A nanobody against a lipocalin-domain protein from Aureoumbra lagunensis

The target is a lipocalin/cytosolic fatty-acid binding domain-containing protein from Aureoumbra lagunensis, and the binder is a nanobody, numbered sequentially along the chain shown.

Target sequence: MSDPSYIIGTWRSVAHDGEMDKFFTERGIPFPIRKILTLMADHGEVIFEIKNNELVETEVGTFKNTVKEGRPLDGTKVPFVAPDGVKGMTYYEFSDGMIKIIEVVTEDDQVIHEFKQEGDKVIRKISNSKSGTFFTITLARK

Starting nanobody, the first baseline: EVQLVESGGGLVQAGGSLRLSCVASGITIDNSFMAWYRQPPGNERDWVATIGSRIAAYADSVKGRFTVSRDNAKNTLYLQMNSLEPEDTATYYCWDYYYNIWGQGTLVTVSS

Predicted starting complex, target first:
Amino acid sequence: MSDPSYIIGTWRSVAHDGEMDKFFTERGIPFPIRKILTLMADHGEVIFEIKNNELVETEVGTFKNTVKEGRPLDGTKVPFVAPDGVKGMTYYEFSDGMIKIIEVVTEDDQVIHEFKQEGDKVIRKISNSKSGTFFTITLARK
Amino acid sequence: EVQLVESGGGLVQAGGSLRLSCVASGITIDNSFMAWYRQPPGNERDWVATIGSRIAAYADSVKGRFTVSRDNAKNTLYLQMNSLEPEDTATYYCWDYYYNIWGQGTLVTVSS
Repeated sequence: MSDPSYIIGTWRSVAHDGEMDKFFTERGIPFPIRKILTLMADHGEVIFEIKNNELVETEVGTFKNTVKEGRPLDGTKVPFVAPDGVKGMTYYEFSDGMIKIIEVVTEDDQVIHEFKQEGDKVIRKISNSKSGTFFTITLARK
Repeated sequence: EVQLVESGGGLVQAGGSLRLSCVASGITIDNSFMAWYRQPPGNERDWVATIGSRIAAYADSVKGRFTVSRDNAKNTLYLQMNSLEPEDTATYYCWDYYYNIWGQGTLVTVSS
């Protein structure tokens, strides 16, 4: 069943686990940015919406929100730019009973986001397909 | 055109304070990851502080003495430097992660 409705809403990041610094290092994120991203891991806020049959993710900031590329629910791949400036494609997938967002740099180099329901929370697992390195963010409804 | 321009450097006695400014043009910095670095004479550029949308991080050597902040109305990043020591002598640079641009630097000299 492909039903993204469990992710819709406003979520705050309340915990993290795994190899976050190693993950960001492998993705080419410089040390100063890795420091702040790790500190923000338990303090982030994200909004997920369905608009025009696309899953839309918004990162909440103090003065301005950042709306990410909408990902069509039919799995159509759309262009994206990774934080390090590398261009790729991203798409929505529903498999293994969960929402997945795939960010493809090359066929063998992908970042995979998996959103697993756990009670009233969602566990967002972010993994580097090439190395298997991953970390998790625990999301709670705001 | 995207530019960062630092100012506020100068000569200051040990124990003194100084506030550096980094004015951005061509971008809005309200959600940007930005950082201060410093390059002591004859040395590599060292990280000092980073600011994101909500939280700042500091190098151990400046923690408790330096504060990074942002005034979005003025599109300006600040570095407040207190309890300055001679080892803080360096050219200070601001840096924007997303555009990967640097300012020209502003020299801070701390005399004993």

Every structure described here is a model, and whether a mutation raised, lowered or preserved binding was likewise judged by computation, not measured.

The first variant carried G52S + A57V, both in the second hypervariable loop (CDR2). Computed binding was essentially unchanged, so the starting design remained the baseline. Both mutations are small: one adds a hydroxyl group, the other a little greasy bulk. Neither the baseline nor the variant had a dependable modelled pose, so no contact can account for the result.

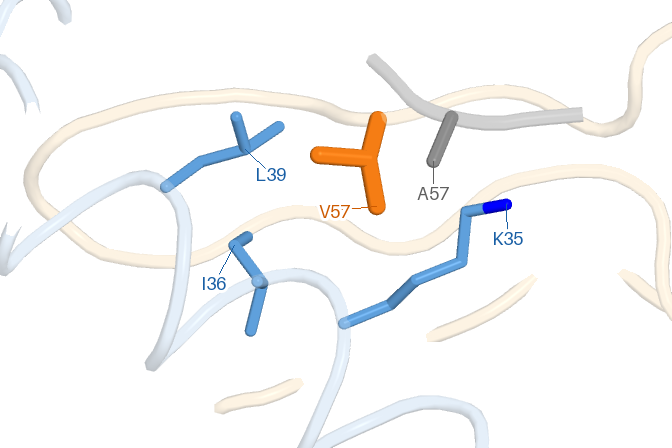
A57V, with the old side chain gray, the new one orange and target residues Lys35, Ile36 and Leu39 blue. These views use one predicted model apiece and draw its polar contacts as dashes; some don't hold up in repeat predictions, and the text doesn't count them.

Next came A56L, also in CDR2, which replaced a methyl group with a larger hydrophobic side chain. This variant was less likely to bind, by the model, and was not carried forward. The placement of both versions was uncertain, so the contacts do not say why.

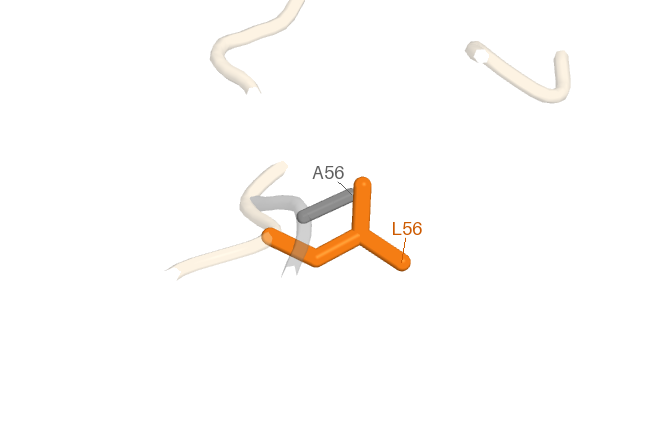
A56L, with the old binder laid onto the new pose and no target residue close enough to be drawn.

N31S + F33I changed two residues of the first hypervariable loop (CDR1), shortening a polar side chain and exchanging an aromatic ring for a branched aliphatic group. The pair is predicted to weaken binding, and the baseline stood. With no reliable pose on either side, the loss cannot be assigned to one mutation or traced to a contact.

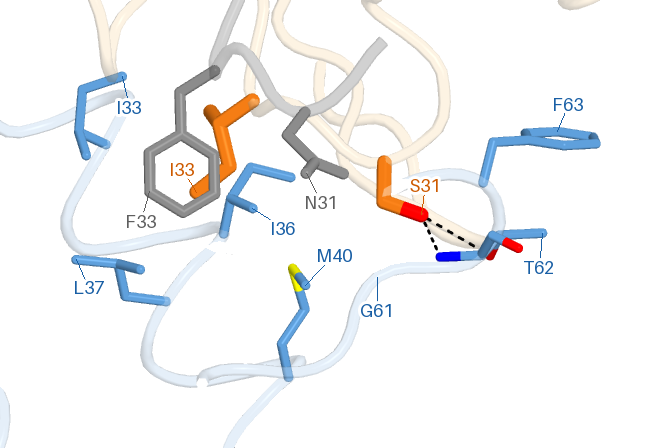
F33I and N31S, shown with target residues Ile33, Ile36, Leu37, Met40, Gly61, Thr62 and Phe63.

W95I, in the third hypervariable loop (CDR3), substituted a smaller aliphatic side chain for a large aromatic one. It is computed to be unfavorable, and Trp95 was kept. The contacts were again unresolved; loss of the broad indole surface is a possible reason, but only an inference.

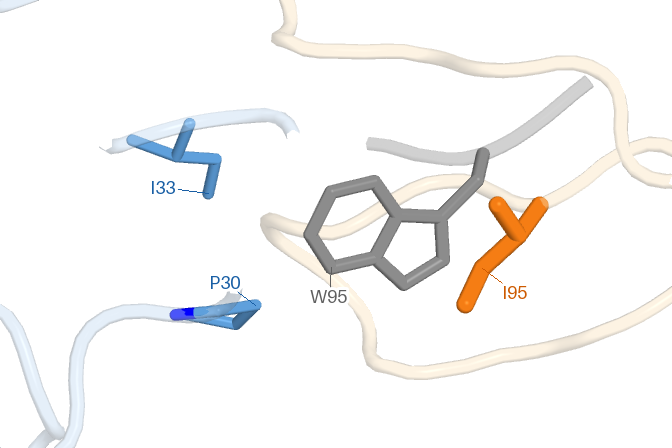
W95I, shown with target residues Pro30 and Ile33.

The next variant combined N31Q in CDR1 with T50Y in CDR2, lengthening one polar side chain and replacing a small hydroxyl-bearing residue with a bulky aromatic. Together they are predicted to destabilize the complex, so neither was retained. No trustworthy pose was available to show which mutation mattered.

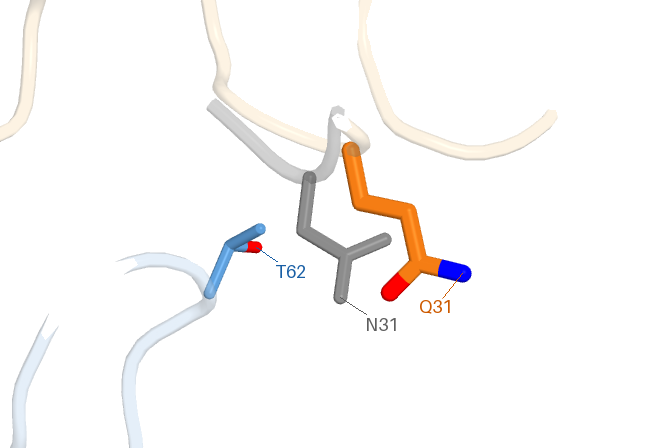
N31Q, with the old binder laid onto the new pose, near target residue Thr62.

F33Y + Y98R paired a CDR1 change, which adds a hydroxyl to an aromatic ring, with a CDR3 change from an aromatic to a positively charged side chain. Computed binding went up, and this variant became the baseline. It also had a confident pose: Tyr33 lay against the target's Ile33, Ile36 and Leu37, while Arg98 rested on Gly85. An aromatic ring suits the greasy patch at the first site, though the gain cannot be divided between the two mutations.

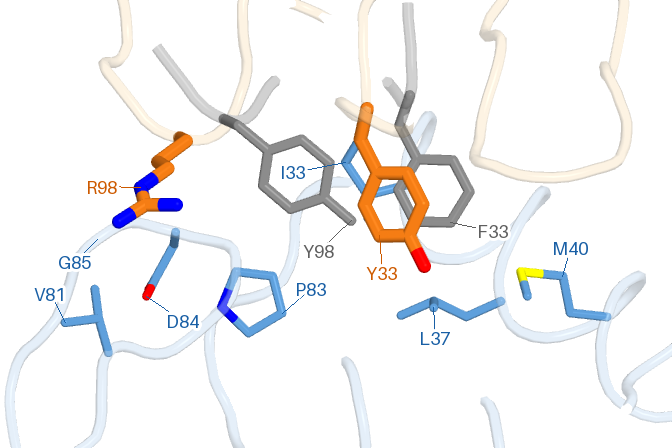
F33Y and Y98R, shown with target residues Ile33, Leu37, Met40, Val81, Pro83, Asp84 and Gly85.

N31D + A57F then put a negative charge in CDR1 and a large aromatic in CDR2. The variant is predicted to bind less well, and the baseline was unchanged. There, Asn31 had touched the target's Lys64 and hydrogen-bonded to Thr66, while Ala57 had sat against Ile36. The variant's pose was not dependable. An acid near Lys64 might have been expected to help, so charge alone does not explain the loss; the bulk of Phe57 may have contributed.

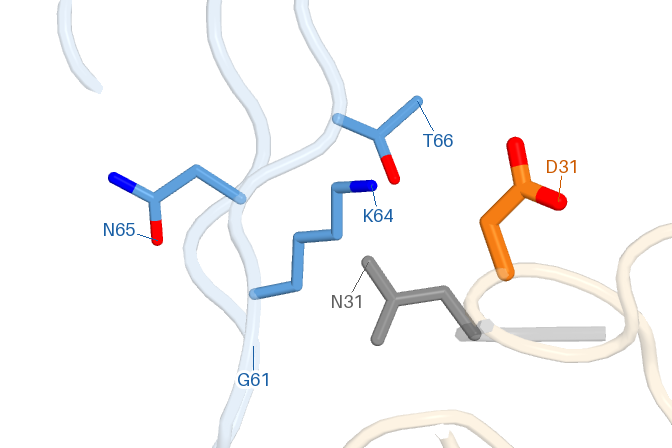
N31D, with the variant laid onto the earlier design's pose, near target residues Gly61, Lys64, Asn65 and Thr66.

Y33V + Y97L replaced two tyrosines, one in CDR1 and one in CDR3, with aliphatic residues. Computed binding went down sharply, and both tyrosines stayed. In the baseline, Tyr33 covered the target's Ile33, Ile36 and Leu37, and Tyr97 touched Pro30, Ile33, Pro83 and Asp84. The variant had no confident placement. Losing two broad aromatic surfaces at once is a plausible cause, but their shares cannot be separated.

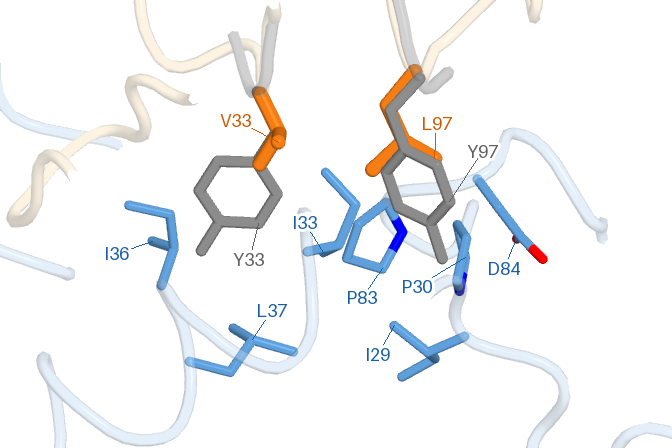
Y97L and Y33V, with the variant laid onto the earlier design's pose, near target residues Ile29, Pro30, Ile33, Ile36, Leu37, Pro83 and Asp84.

I55P was a single mutation in CDR2, exchanging a flexible aliphatic side chain for a rigid ring. It is predicted to destabilize the complex strongly, and Ile55 was kept. That residue had nestled among the target's Ile36, Leu39 and Met40, contacts no longer confidently modelled in the variant. Proline is still hydrophobic, so its constraint on the loop's backbone is a likelier reason than polarity.

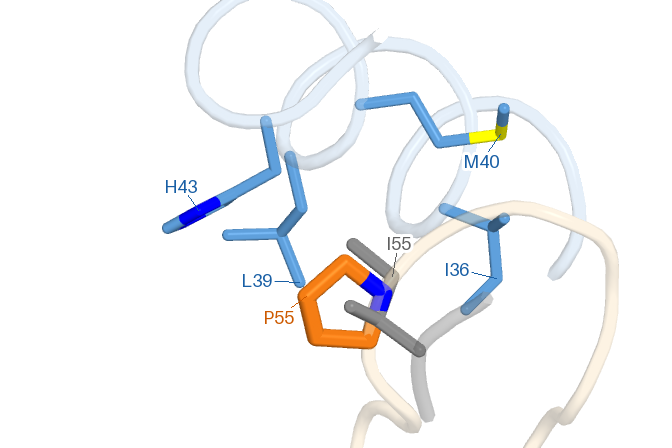
I55P, with the variant laid onto the earlier design's pose, near target residues Ile36, Leu39, Met40 and His43.

S53D, another single CDR2 mutation, replaced a small hydroxyl with a negatively charged carboxylate. This variant was more likely to bind, by the model, and became the baseline. Ser53 had made only marginal contact with the target's Met40, Glu59, Gly61 and Thr62. Asp53 sat firmly against Gly61 and Thr62, and its side chain hydrogen-bonded to the backbone of Thr62. That new polar contact probably outweighed the loss of a hydrogen bond from the backbone of the binder's Arg54 to Thr62.

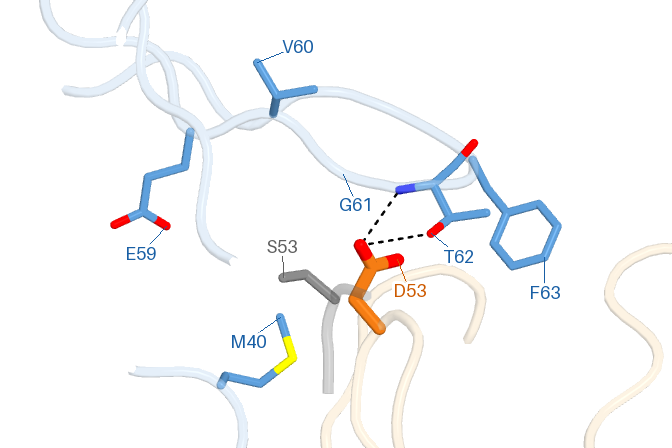
S53D, shown with target residues Met40, Glu59, Val60, Gly61, Thr62 and Phe63.

D53I + A56F made two CDR2 positions more hydrophobic. The pair is computed to be unfavorable, so Asp53 and Ala56 remained. Ile53 kept only a backbone-to-backbone hydrogen bond with the target's Thr62, without the aspartate's side-chain bond. Phe56 gained little, grazing Ile36 and Leu39 just as Ala56 had. Elsewhere, the binder's Asn31 bonded to Thr66 and its Arg54 formed a salt bridge with Glu45, yet these gains evidently did not compensate in the model.

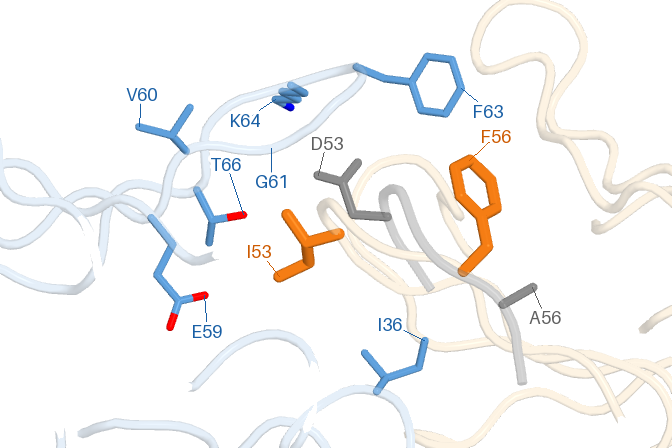
D53I and A56F, shown with target residues Ile36, Glu59, Val60, Gly61, Phe63, Lys64 and Thr66.

D30E + D53K lengthened an acid in CDR1 and reversed the charge at a CDR2 position. Computed binding fell by a large margin, and the baseline held. Asp30 had formed a salt bridge with the target's Lys64, while Asp53 had bonded to the backbone of Thr62. Neither contact was confidently modelled in the variant. Since Glu30 keeps its negative charge, placing a positive charge at 53, in the neighborhood of Lys64, is the more obvious liability, though the pair was not separated.

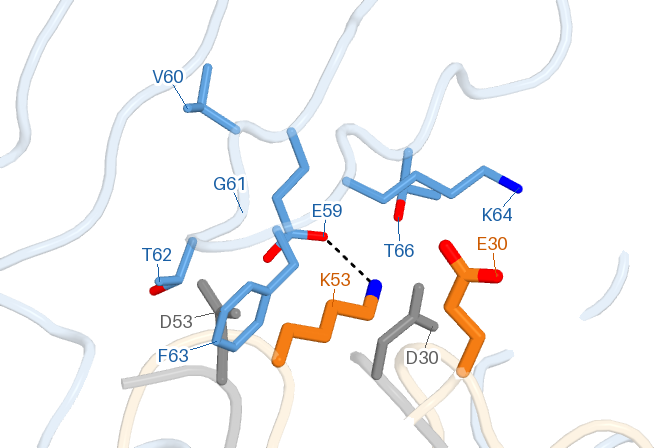
D53K and D30E, shown with target residues Glu59, Val60, Gly61, Thr62, Phe63, Lys64 and Thr66.

T50Y + G52E enlarged two CDR2 residues, one with an aromatic ring and one with an acid. Together they are predicted to weaken binding greatly, and neither was adopted. The side chain of Thr50 had hydrogen-bonded to the backbone of the target's Pro32 and lain against Pro32 and Ile36; Gly52 had just reached Ile36. The variant's pose was unreliable, but crowding, or a charge set beside a greasy residue, could explain the loss.

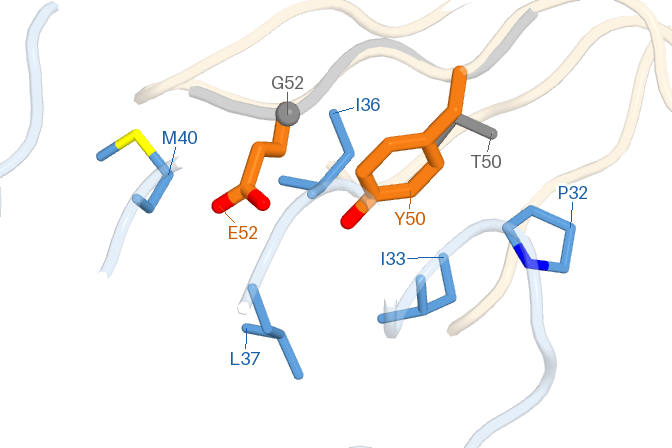
T50Y and G52E, with the variant laid onto the earlier design's pose, near target residues Pro32, Ile33, Ile36, Leu37 and Met40.

D30Q + T50I removed a charge in CDR1 and a hydroxyl in CDR2. The variant is predicted to be a weaker binder, and the baseline carried on. Gln30 lost the salt bridge to the target's Lys64 and only skimmed Phe63 and Lys64. Ile50 gave up the hydrogen bond to Pro32's backbone, although it touched Pro32, Ile33 and Ile36. Arg54 of the binder also gained contact with Thr62. Added greasy contact apparently did not repay the lost polar ones.

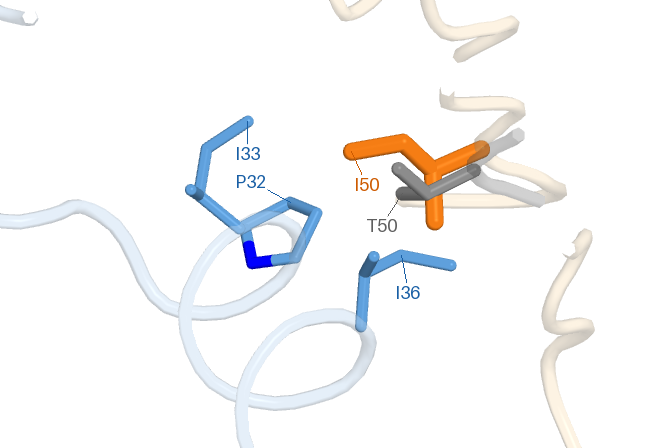
T50I, shown with target residues Pro32, Ile33 and Ile36.

N31Q + Y97M lengthened a CDR1 amide and put a flexible thioether in place of a CDR3 aromatic. This variant was much less likely to bind, by the model, and was set aside. Asn31 had rested on the target's Lys64, and Tyr97 on Pro30, Ile33 and Asp84; no confident pose showed what replaced them. Loss of the aromatic ring is a reasonable suspect, but the mutations were not tested apart.

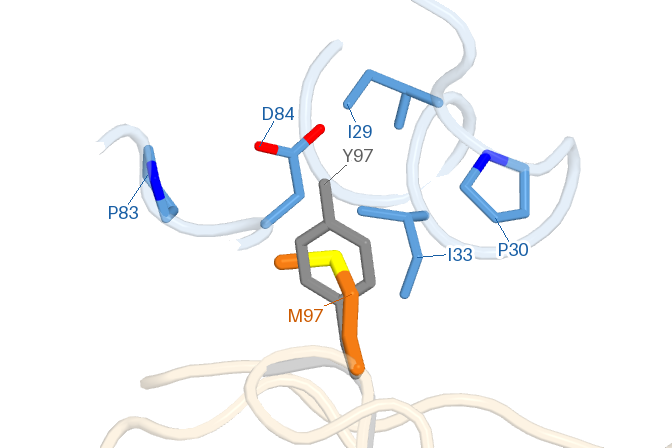
Y97M, shown with target residues Ile29, Pro30, Ile33, Pro83 and Asp84.

I55V + A57V trimmed one CDR2 aliphatic side chain and enlarged another. The pair is predicted to strengthen binding greatly, and it became the baseline. Val55 kept the contacts of Ile55 with the target's Ile36, Leu39 and Met40, while Val57 touched Lys35 as well as Ile36, the only residue Ala57 had met. Tyr33 also reached Pro83, and the backbone of Asp53 bonded to those of Phe63 and Lys64. The modest added hydrophobic surface at 57 fits the gain, but the variant does not isolate it.

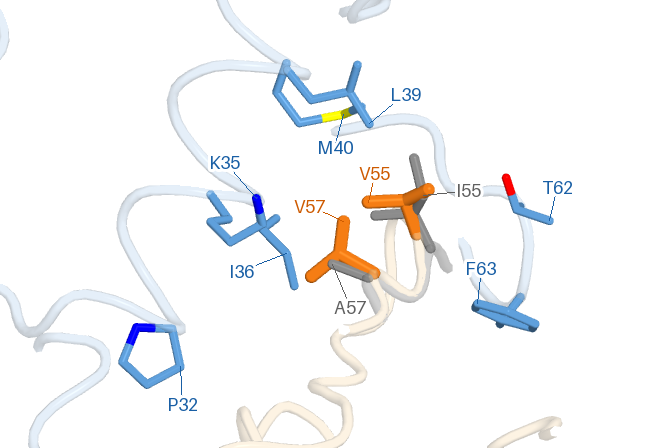
I55V and A57V, with the old binder laid onto the new pose, near target residues Pro32, Lys35, Ile36, Leu39, Met40, Thr62 and Phe63.

R54G + V55T removed a long charged side chain from CDR2 and exchanged an aliphatic neighbor for a hydroxyl-bearing one. Computed binding went up, and the variant was carried forward. Arg54 had made a salt bridge with the target's Glu59 and several hydrogen bonds, all but one replaced by new backbone pairing: Gly54 bonded through its backbone to Thr62, Phe63 and Lys64. Thr55 left the greasy patch for Thr62. The salt bridge from Asp30 to Lys64 also disappeared. The gain, despite these losses, suggests that close backbone pairing was worth more here than the arginine's reach.

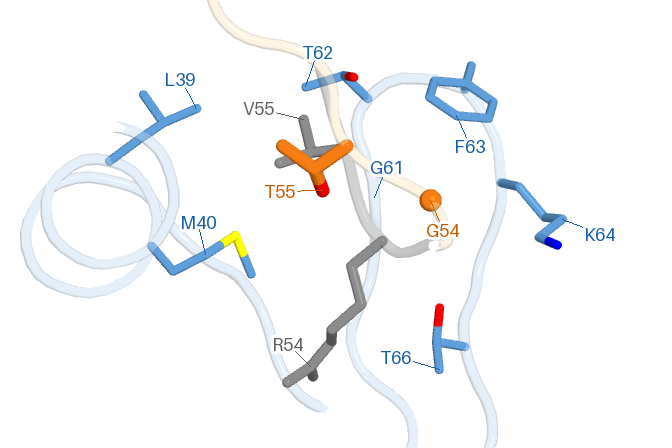
R54G and V55T, with the old binder laid onto the new pose, near target residues Leu39, Met40, Gly61, Thr62, Phe63, Lys64 and Thr66.

That variant is the overall best, with predicted binding far stronger than the starting design's and a confident modelled interface.

Final nanobody: EVQLVESGGGLVQAGGSLRLSCVASGITIDNSYMAWYRQPPGNERDWVATIGDGTAVYADSVKGRFTVSRDNAKNTLYLQMNSLEPEDTATYYCWDYRYNIWGQGTLVTVSS

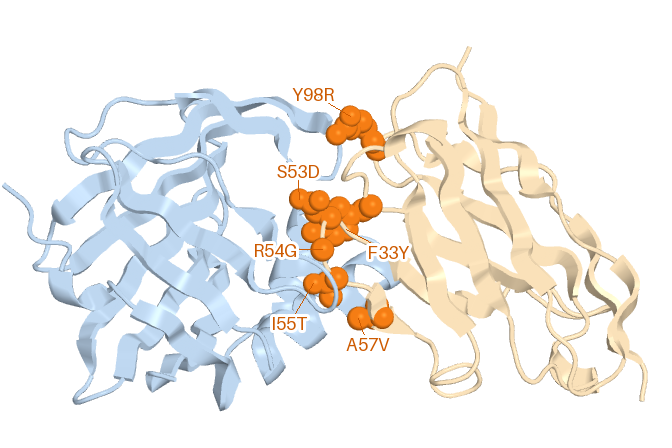
The whole final complex, with the target pale blue, the binder pale orange and the side chains that differ from the start shown as orange spheres.

The predictions favor a binder that meets two kinds of surface on this target. Around Pro30, Pro32, Ile33, Ile36 and Pro83 they favor broad aromatic side chains: Tyr33, Trp95 and Tyr97. Aliphatic replacements at all three lowered computed binding, though only Trp95 was tested alone. Thr50 adds a hydrogen bond to Pro32's backbone, and both tyrosine and isoleucine fared worse there in paired variants. Val57 offers modest hydrophobic bulk against Lys35, Ile36 and Leu39; its benefit appeared only alongside I55V, and phenylalanine fared worse in company.

Along Gly61 to Thr66, the predictions favor compact, polar CDR2 residues. An acid at 53 has the clearest support, since S53D helped alone; in the final model Asp53 forms a salt bridge with Lys64 and a hydrogen bond to Thr66. Gly54 and Thr55 were favored as a pair, with glycine's backbone bonding to the strand. Position 56 is best kept small, and proline at 55 is best avoided, as is positive charge at 53, with the caveat that lysine was tested only beside D30E. Asn31 outperformed serine, glutamine and aspartate, always in combined variants. Arg98, near Asp84 and Gly85, arrived with F33Y, so its own contribution remains open.